User: How does a nanobody grip a surface where exposed hydrophobic side chains lie among arginines and loop backbone? The target is an HNH endonuclease from Blastococcus.

Target: MPADVRQLVIDRDGHACRRCGAPLPGGRGGSVHHRIPRGMGGTSWAGIHSPALLVLLCGDGTTGCHGHLEANRSAALRLGWLLSRHLFGIDPSDIPLRWDDRPARVYLHHDGTVTHDRPASGSGQ

Starting nanobody: QVQLVESGGGLVQAGGSLRLSCAASGSISNFELVGWYRQAPGKQRELVAAIVFEWLILYADSVKGRFTLSRDNAKNTVYLQMNSLKPEDTAVYYCNVVKGTAYWGQGTQVTVSS

The predicted pose of the binder on its target:
């Protein structure tokens, strides 16, 4: 992953885990998760380092929120933290991140901006 | 393995309506995507309408307000209600289910006469 793209994602996500809000100053203690798994077949998006496909999470592939999503792929797919390689003709920026405990939706855009759907009571403040 | 059979296509006058059905031979619960694509002559296959991850409904801009996606889980069937049809809606319509991998029907022709 290009270092400038990694830094953009850290800054966009406010030096905190996008999923749980844990502080990650300078990205320390976290990792940048790619929403589309690498593998056989599927969409051309899998090889693209767009901010719409990248999110800062605490931990790594085995720890924290990042490890949790990797260990719980069905839930991660249902909530948009993972995206299927087989979604042809669908732009990943149209599929928001979601949480089980609130109705909030967060859209990640290709230009590095973020939009929020109608926020739930008690979100992130 | 899931087998998909589309029905309900045909010839219809502009301004008319059709309802497409897609019957699945296996369960379509816990799918990543269930919906409809279309391919007109000389064009690439494009999304028409889909339910993604059982909750997100997406429509192509060209069909919003005219087409309605629905499903009957008890019958493992997906429907596309197409109203206010236009000649540019003429295409082969394909049912698609993504559950681990992609499954496609053989398609049903929709022809809208001007």
């Amino acid at each position: 992953m290009p270092a400038d793209v990694r830094q953009l994602v850290i800054d966009r996500d406010g030096h905190a885990c996008r999923r749980c809000g844990a502080p990650l100053p300078g990205g320390r203690g976290g990792s940048v998760h790619h929403r589309i798994p690498r593998g056989m077949g599927g969409t051309s998006w899998a090889g693209i380092h767009s901010p719409a496909l990248l999110v800062l999470l605490c931990g790594d592939g085995t720890t924290g929120c990042h490890g949790h999503l990797e260990a719980n792929r069905s839930a991660a797919l249902r909530l948009g933290w993972l995206l299927s390689r087989h979604l042809f003709g669908i732009d990943p920026s149209d599929i928001p991140l979601r949480w089980d405990d609130r109705p909030a939706r967060v859209y990640l855009h290709h230009d590095g901006t973020v939009t929020h759907d109608r926020p739930a009571s008690g979100s992130g403040q | 393995q899931v087998q998909l059979v589309e029905s309900g296509g045909g010839l219809v006058q502009a301004g008319g309506s059709l309802r497409l059905s897609c019957a699945a031979s296996g369960s379509i619960s816990n799918f990543e995507l269930v919906g409809w694509y279309r391919q007109a002559p000389g064009k690439q296959r494009e999304l028409v309408a889909a339910i993604v991850f059982e909750w997100l409904i997406l429509y192509a801009d060209s069909v919003k307000g005219r087409f309605t996606l629905s499903r009957d889980n008890a019958k493992n069937t997906v429907y596309l209600q197409m109203n206010s049809l236009k000649p540019e809606d003429t295409a082969v319509y394909y049912c698609n289910v993504v559950k681990g991998t992609a499954y496609w029907g053989q398609g049903t022709q929709v022809t809208v006469s001007s």

Advisor: It has to cover the nonpolar patches without leaving polar groups buried and unpaired. All structures here are computed, as is every verdict on whether a mutation strengthens, weakens or preserves binding. Numbering is sequential, not an antibody scheme. Mutations are always in the nanobody, and each variant is compared with the template, the best design so far.

User: What does Glu32Ser+Leu33Met+Val98Gln do?

Advisor: Glu32 hydrogen-bonds to target Ser84, while Leu33 and Val98 rest against target Leu87 and His86. The variant ranks far lower. Its placement on the target is too uncertain to read contacts or blame one mutation.

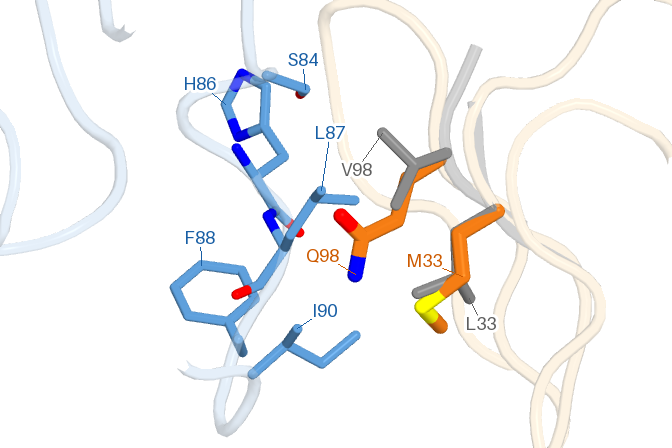
Val98Gln and Leu33Met, overlaid on the starting pose near target Ser84, His86 and Leu87, with old side chains gray, new ones orange and target residues blue. Only one of the repeated predictions is pictured each time, with dashes for its possible hydrogen bonds; the description keeps to bonds found in a majority of the models.

User: And Phe53Leu+Leu56Trp+Ala102Asp?

Advisor: In CDR2, Phe53 covers target Leu77, Arg78, Leu83 and Ile95, and Leu56 meets Ile95; CDR3's Ala102 grazes target His86. Predicted affinity decreases sharply. Leu53 keeps only Arg78 and Ile95, while Trp56 reaches target Asp94, Pro96, Arg105 and Tyr107. Binder Trp55 loses Arg105, so crowding may contribute.

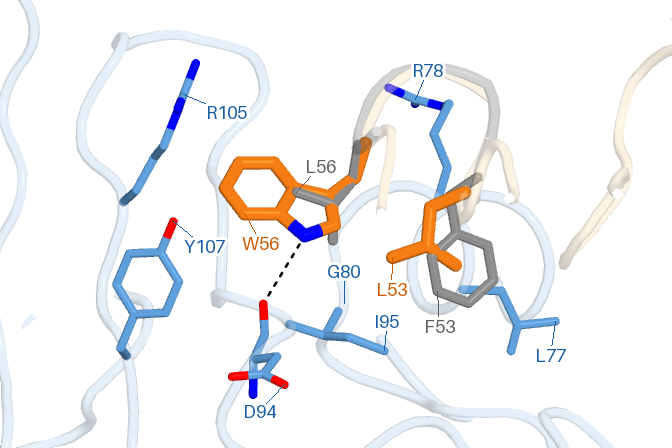
Phe53Leu and Leu56Trp near target Arg78, Ile95 and Arg105.

User: What about Glu32Gln+Trp55Asp+Gly100Glu?

Advisor: Glu32 bonds to target Ser84, Trp55 lies against target Pro96, Arg98 and Arg105, and Gly100 skims target His86. This variant is predicted to bind more tightly and becomes the template. Gln32 hydrogen-bonds to the backbone of target Leu77, Leu82 and Ser84. Asp55 forms salt bridges with Arg98 and Arg105, and Glu100 with target Arg73. Charge pairing and backbone bonding plausibly help, though their shares are unresolved.

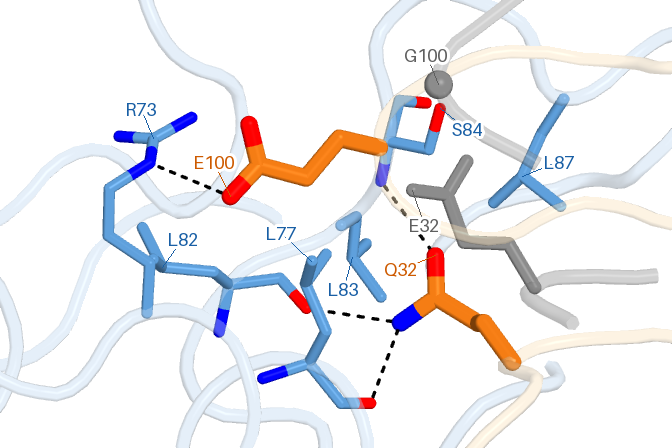
Glu32Gln and Gly100Glu with target Arg73, Leu77, Leu82 and Ser84.

User: How does Glu54Gly fare?

Advisor: Glu54, in CDR2, has no lasting contact with the target. Its replacement is predicted to be strongly deleterious. Gly54 has none either, so contacts offer no explanation; glycine may loosen the loop.

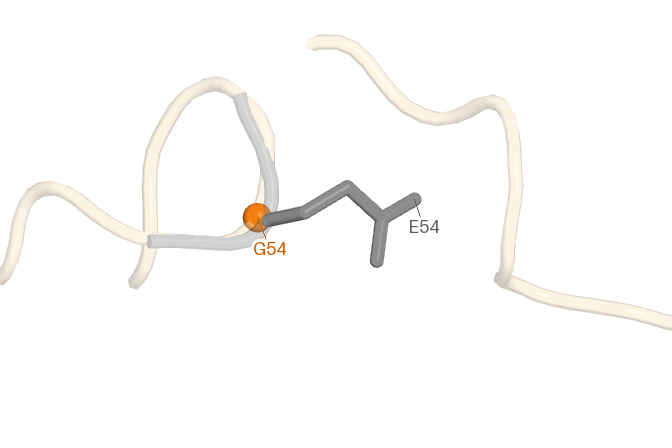
Glu54Gly, with no target residue close enough to draw.

User: Thr101Glu?

Advisor: Thr101, in CDR3, brushes target Ser84 and His86. The mutation is predicted to be neutral and is not kept. Glu101 only skims His86, apparently finding no charged partner.

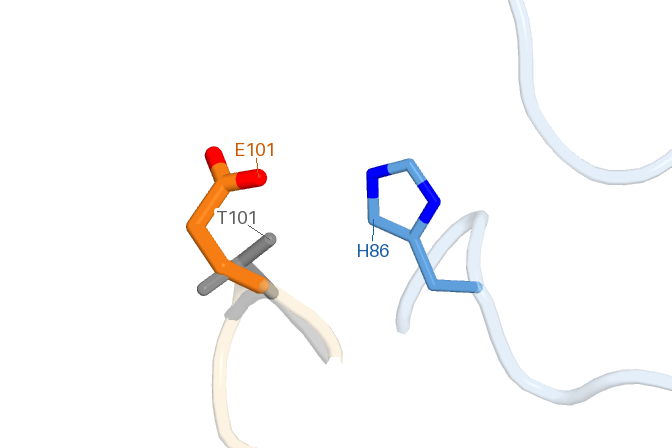
Thr101Glu beside target His86.

User: What happens with Gln32Glu+Phe53Leu+Asp55Trp?

Advisor: Gln32 bonds to target backbone, Phe53 spans target Arg78 to Gly80 plus Ile95, Pro96 and Arg98, and Asp55 pairs with Arg98 and Arg105. The variant ranks about level, so the template stays. Glu32 loses the backbone bonds and Leu53 keeps only Ile95, but Trp55 covers Pro96 and both arginines, perhaps compensating.

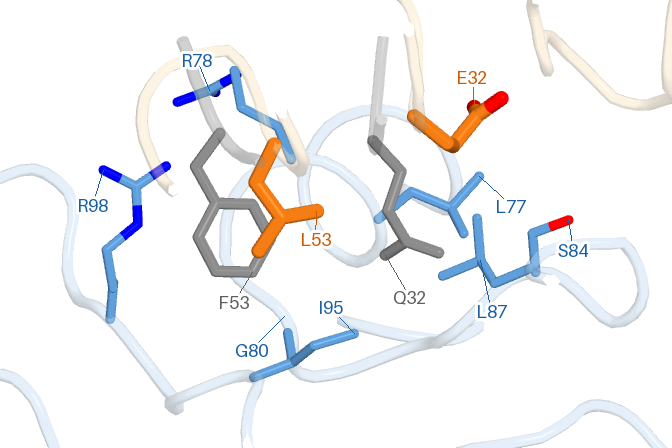
Phe53Leu and Gln32Glu near target Leu77, Ser84 and Ile95.

User: And Asn30Ile+Val98Ile+Thr101Asn?

Advisor: Asn30 grazes target Arg78, Val98 sits against target Leu87, and Thr101 brushes target Ser84 and His86. Together the mutations are predicted to impair binding. Ile30 makes no stable contact, Ile98 retains Leu87, and Asn101 stays peripheral. These small shifts leave the cause unclear.

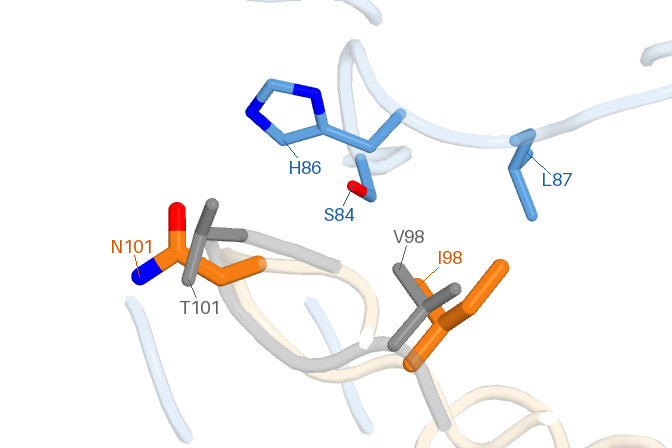
Val98Ile and Thr101Asn near target Ser84, His86 and Leu87.

User: What does Leu58Arg do?

Advisor: Leu58 lightly touches target Ile90 and Asp94. Predicted affinity is essentially unchanged, and the template stands. Arg58 gains a salt bridge to Asp94 while binder Asp55 loses its bridge to target Arg98, possibly an even trade.

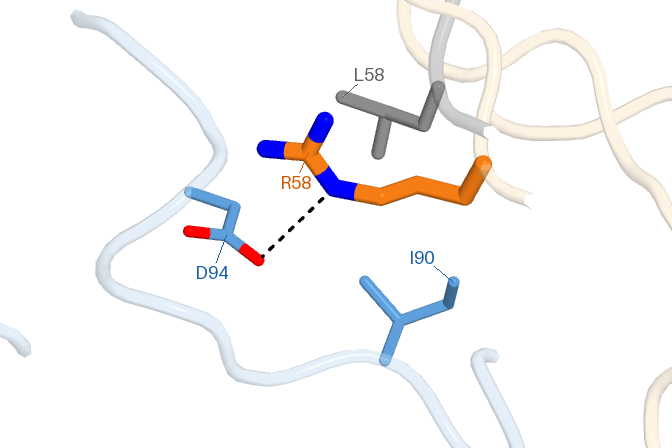
Leu58Arg with target Ile90 and Asp94.

User: Lys99Asn?

Advisor: Lys99, in CDR3, hydrogen-bonds to target Ser84 through its own backbone. The variant ranks higher and becomes the template. Asn99 keeps that bond, and binder Val98 gains target His86, though binder Glu100 loses its bond to Ser84. Removing a positive charge near an arginine-rich surface may be what helps.

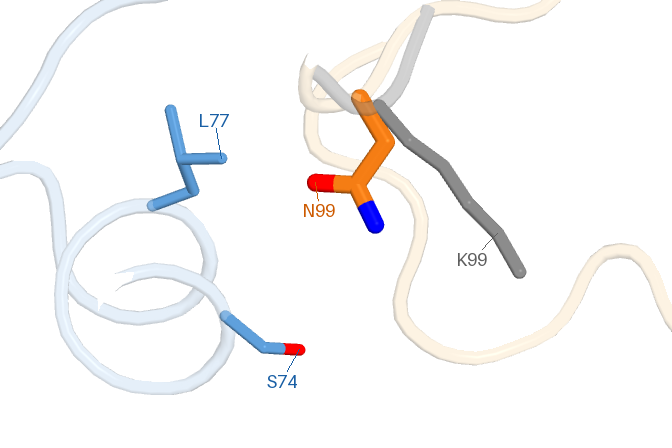
Lys99Asn near target Ser74 and Leu77.

User: How about Leu56Phe?

Advisor: Leu56 now rests on target Pro96. The variant is predicted to bind more weakly. Phe56 reaches nothing beyond Pro96, suggesting that the rigid ring fits less well.

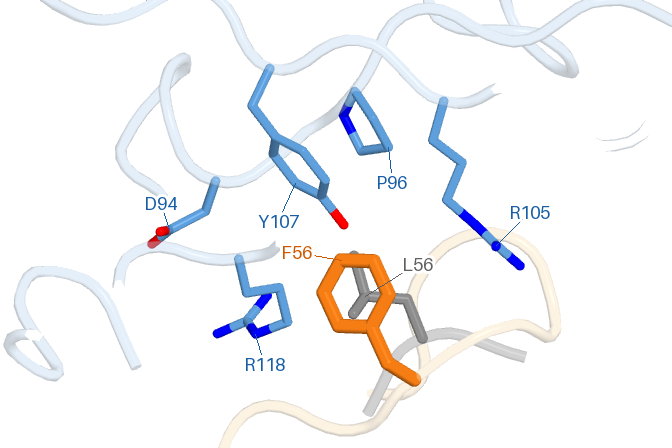
Leu56Phe near target Pro96, Arg105 and Tyr107.

User: And Asn30Thr+Leu33Arg+Thr101Ser?

Advisor: Leu33, in CDR1, contacts target Leu87 and Ile90; Asn30 and Thr101 merely graze target Arg78 and His86. The combination is predicted to be neutral and is left behind. Arg33 preserves the packing, probably through its aliphatic stem, and bonds to the backbone of His86 and Leu87. Binder Val98 loses both those residues, which may cancel any gain.

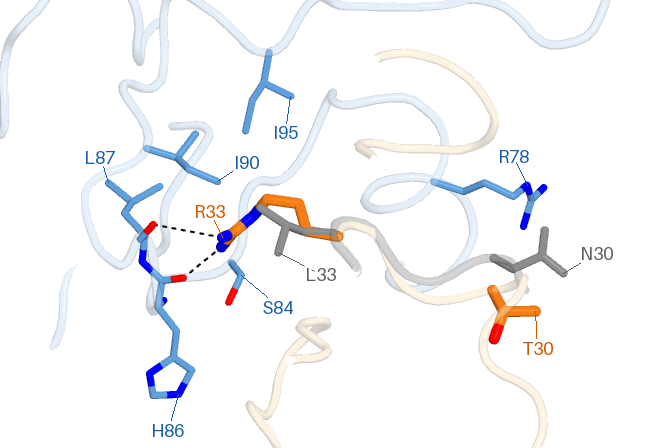
Leu33Arg and Asn30Thr near target Arg78, His86, Leu87 and Ile90.

User: What about Asp55Tyr?

Advisor: Asp55 forms a salt bridge with target Arg105. With tyrosine, predicted affinity decreases. Tyr55 lies against target Arg98 and Arg105 without pairing their charge. The lost bridge probably matters, although tryptophan here is tolerated alongside other mutations.

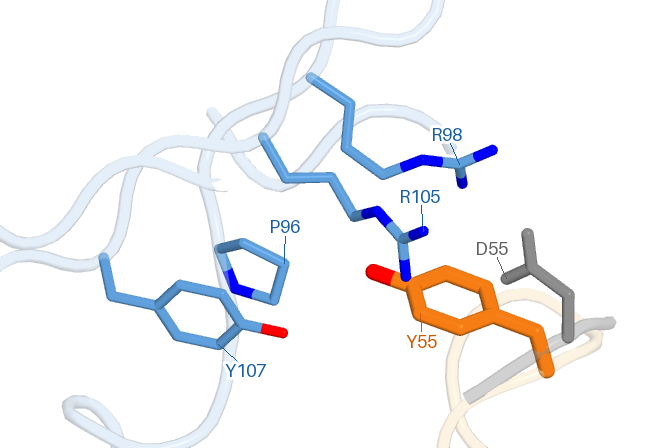
Asp55Tyr with target Pro96, Arg98 and Arg105.

User: Gln32Val?

Advisor: Gln32 bonds to the backbone of target Leu77, Leu82 and Ser84 and contacts target Leu83. This variant ranks lower. Val32 touches Leu77 and target Arg78, but its side chain cannot hydrogen-bond, the likely cost.

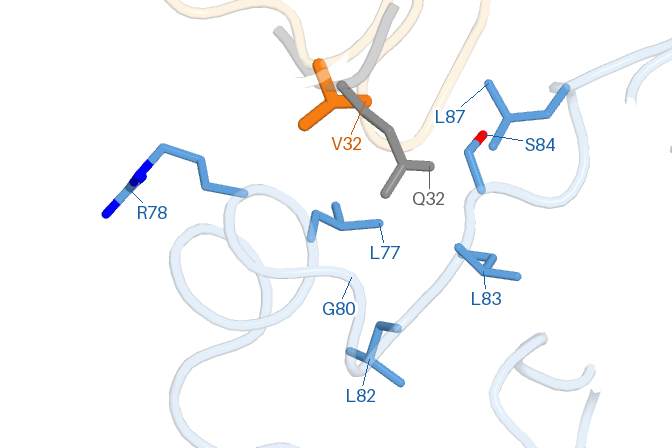
Gln32Val among target Leu77, Arg78, Leu82 and Ser84.

User: What does Val98His do?

Advisor: Val98 nestles against target His86 and Leu87. The mutation is predicted to impair binding severely. His98 keeps both and adds hydrogen bonds to target Ser84 and the His86 backbone, yet binder Leu33 loses Leu87. Space may be limited, consistent with the larger glutamine and isoleucine also appearing in lower-ranked combinations.

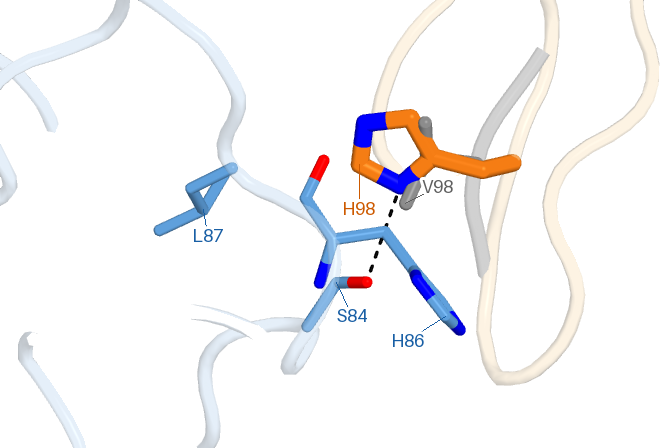
Val98His with target Ser84, His86 and Leu87.

User: And Gln32Glu alone?

Advisor: Gln32 again starts out bonded to the backbone of target Leu77, Leu82 and Ser84. The variant is predicted to bind far more weakly. Glu32 bonds only to Ser84. Unlike an amide, a carboxylate cannot donate hydrogen bonds to backbone carbonyls, a plausible reason. Its companion mutations or the different template may mask this cost in the earlier neutral combination.

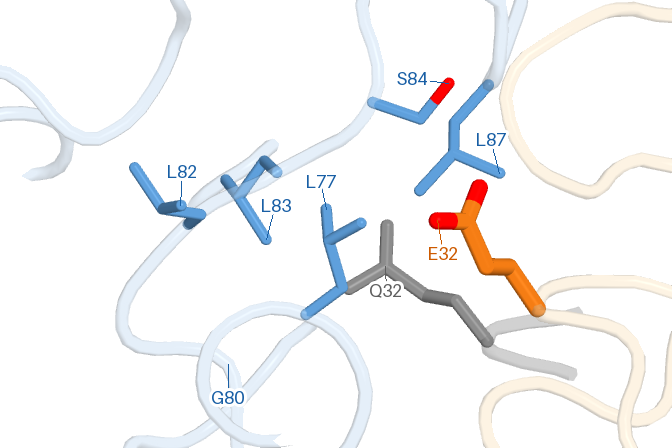
Gln32Glu among target Leu77, Leu82 and Ser84.

User: How does Leu56Ile fare?

Advisor: Leu56 sits on target Pro96. The mutation is predicted to be beneficial and is carried forward. Ile56 keeps Pro96 and adds target Arg105, while binder Glu54 gains a salt bridge to target Arg98. Branching nearer the backbone may settle the loop more snugly.

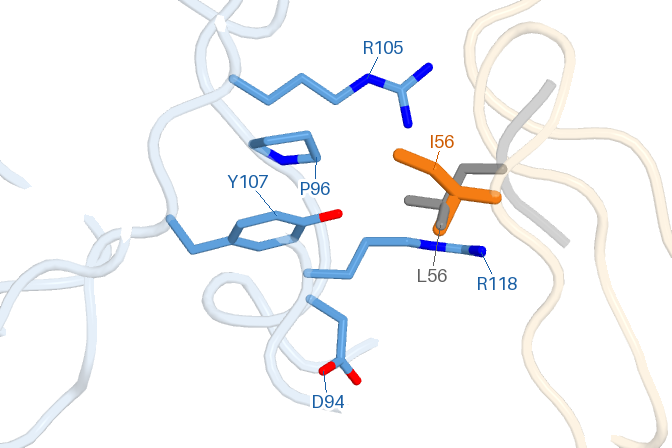
Leu56Ile near target Pro96, Arg105 and Tyr107.

User: Which design is best overall?

Advisor: The one carrying Glu32Gln+Trp55Asp+Leu56Ile+Lys99Asn+Gly100Glu. It ranks far higher than the start, with a confidently modelled interface.

Final nanobody: QVQLVESGGGLVQAGGSLRLSCAASGSISNFQLVGWYRQAPGKQRELVAAIVFEDIILYADSVKGRFTLSRDNAKNTVYLQMNSLKPEDTAVYYCNVVNETAYWGQGTQVTVSS

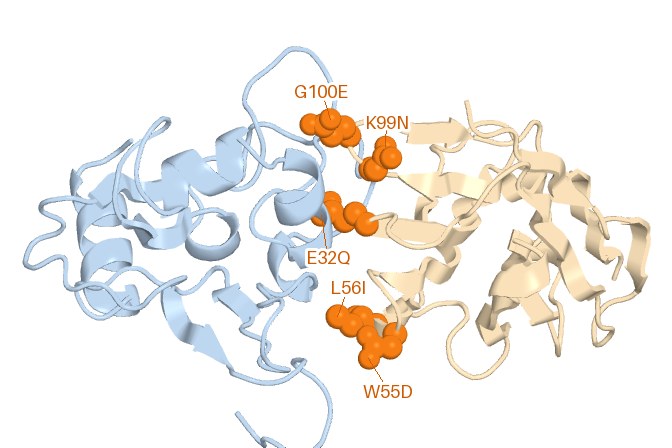
The final complex, with target pale blue, binder pale orange and side chains differing from the start as orange spheres.

User: So what does this target want from a binder?

Advisor: The predictions favor an amide at binder position 32, bonding to the backbone of target Leu77, Leu82 and Ser84. They favor acidic residues facing the arginines: binder Glu54, Asp55 and Glu100 pair with target Arg98, Arg105 and Arg73 respectively, although Glu100 is never tested alone. Compact aliphatic side chains suit binder positions 56, on target Pro96, and 98, on target His86 and Leu87. Neutral asparagine is preferred to lysine at 99.

Binder Phe53 and Leu33 supply further packing, around target Ile95 and Leu87, as do the unmutated framework residues Tyr37 and Arg45 on target Phe88, and Leu47 on target Ile90. Binder positions 58 and 101 appear more forgiving.

The predictions disfavor glutamate or valine at 32, glycine at 54, tyrosine at 55, aromatic rings at 56 and extra bulk at 98, even when it brings new hydrogen bonds.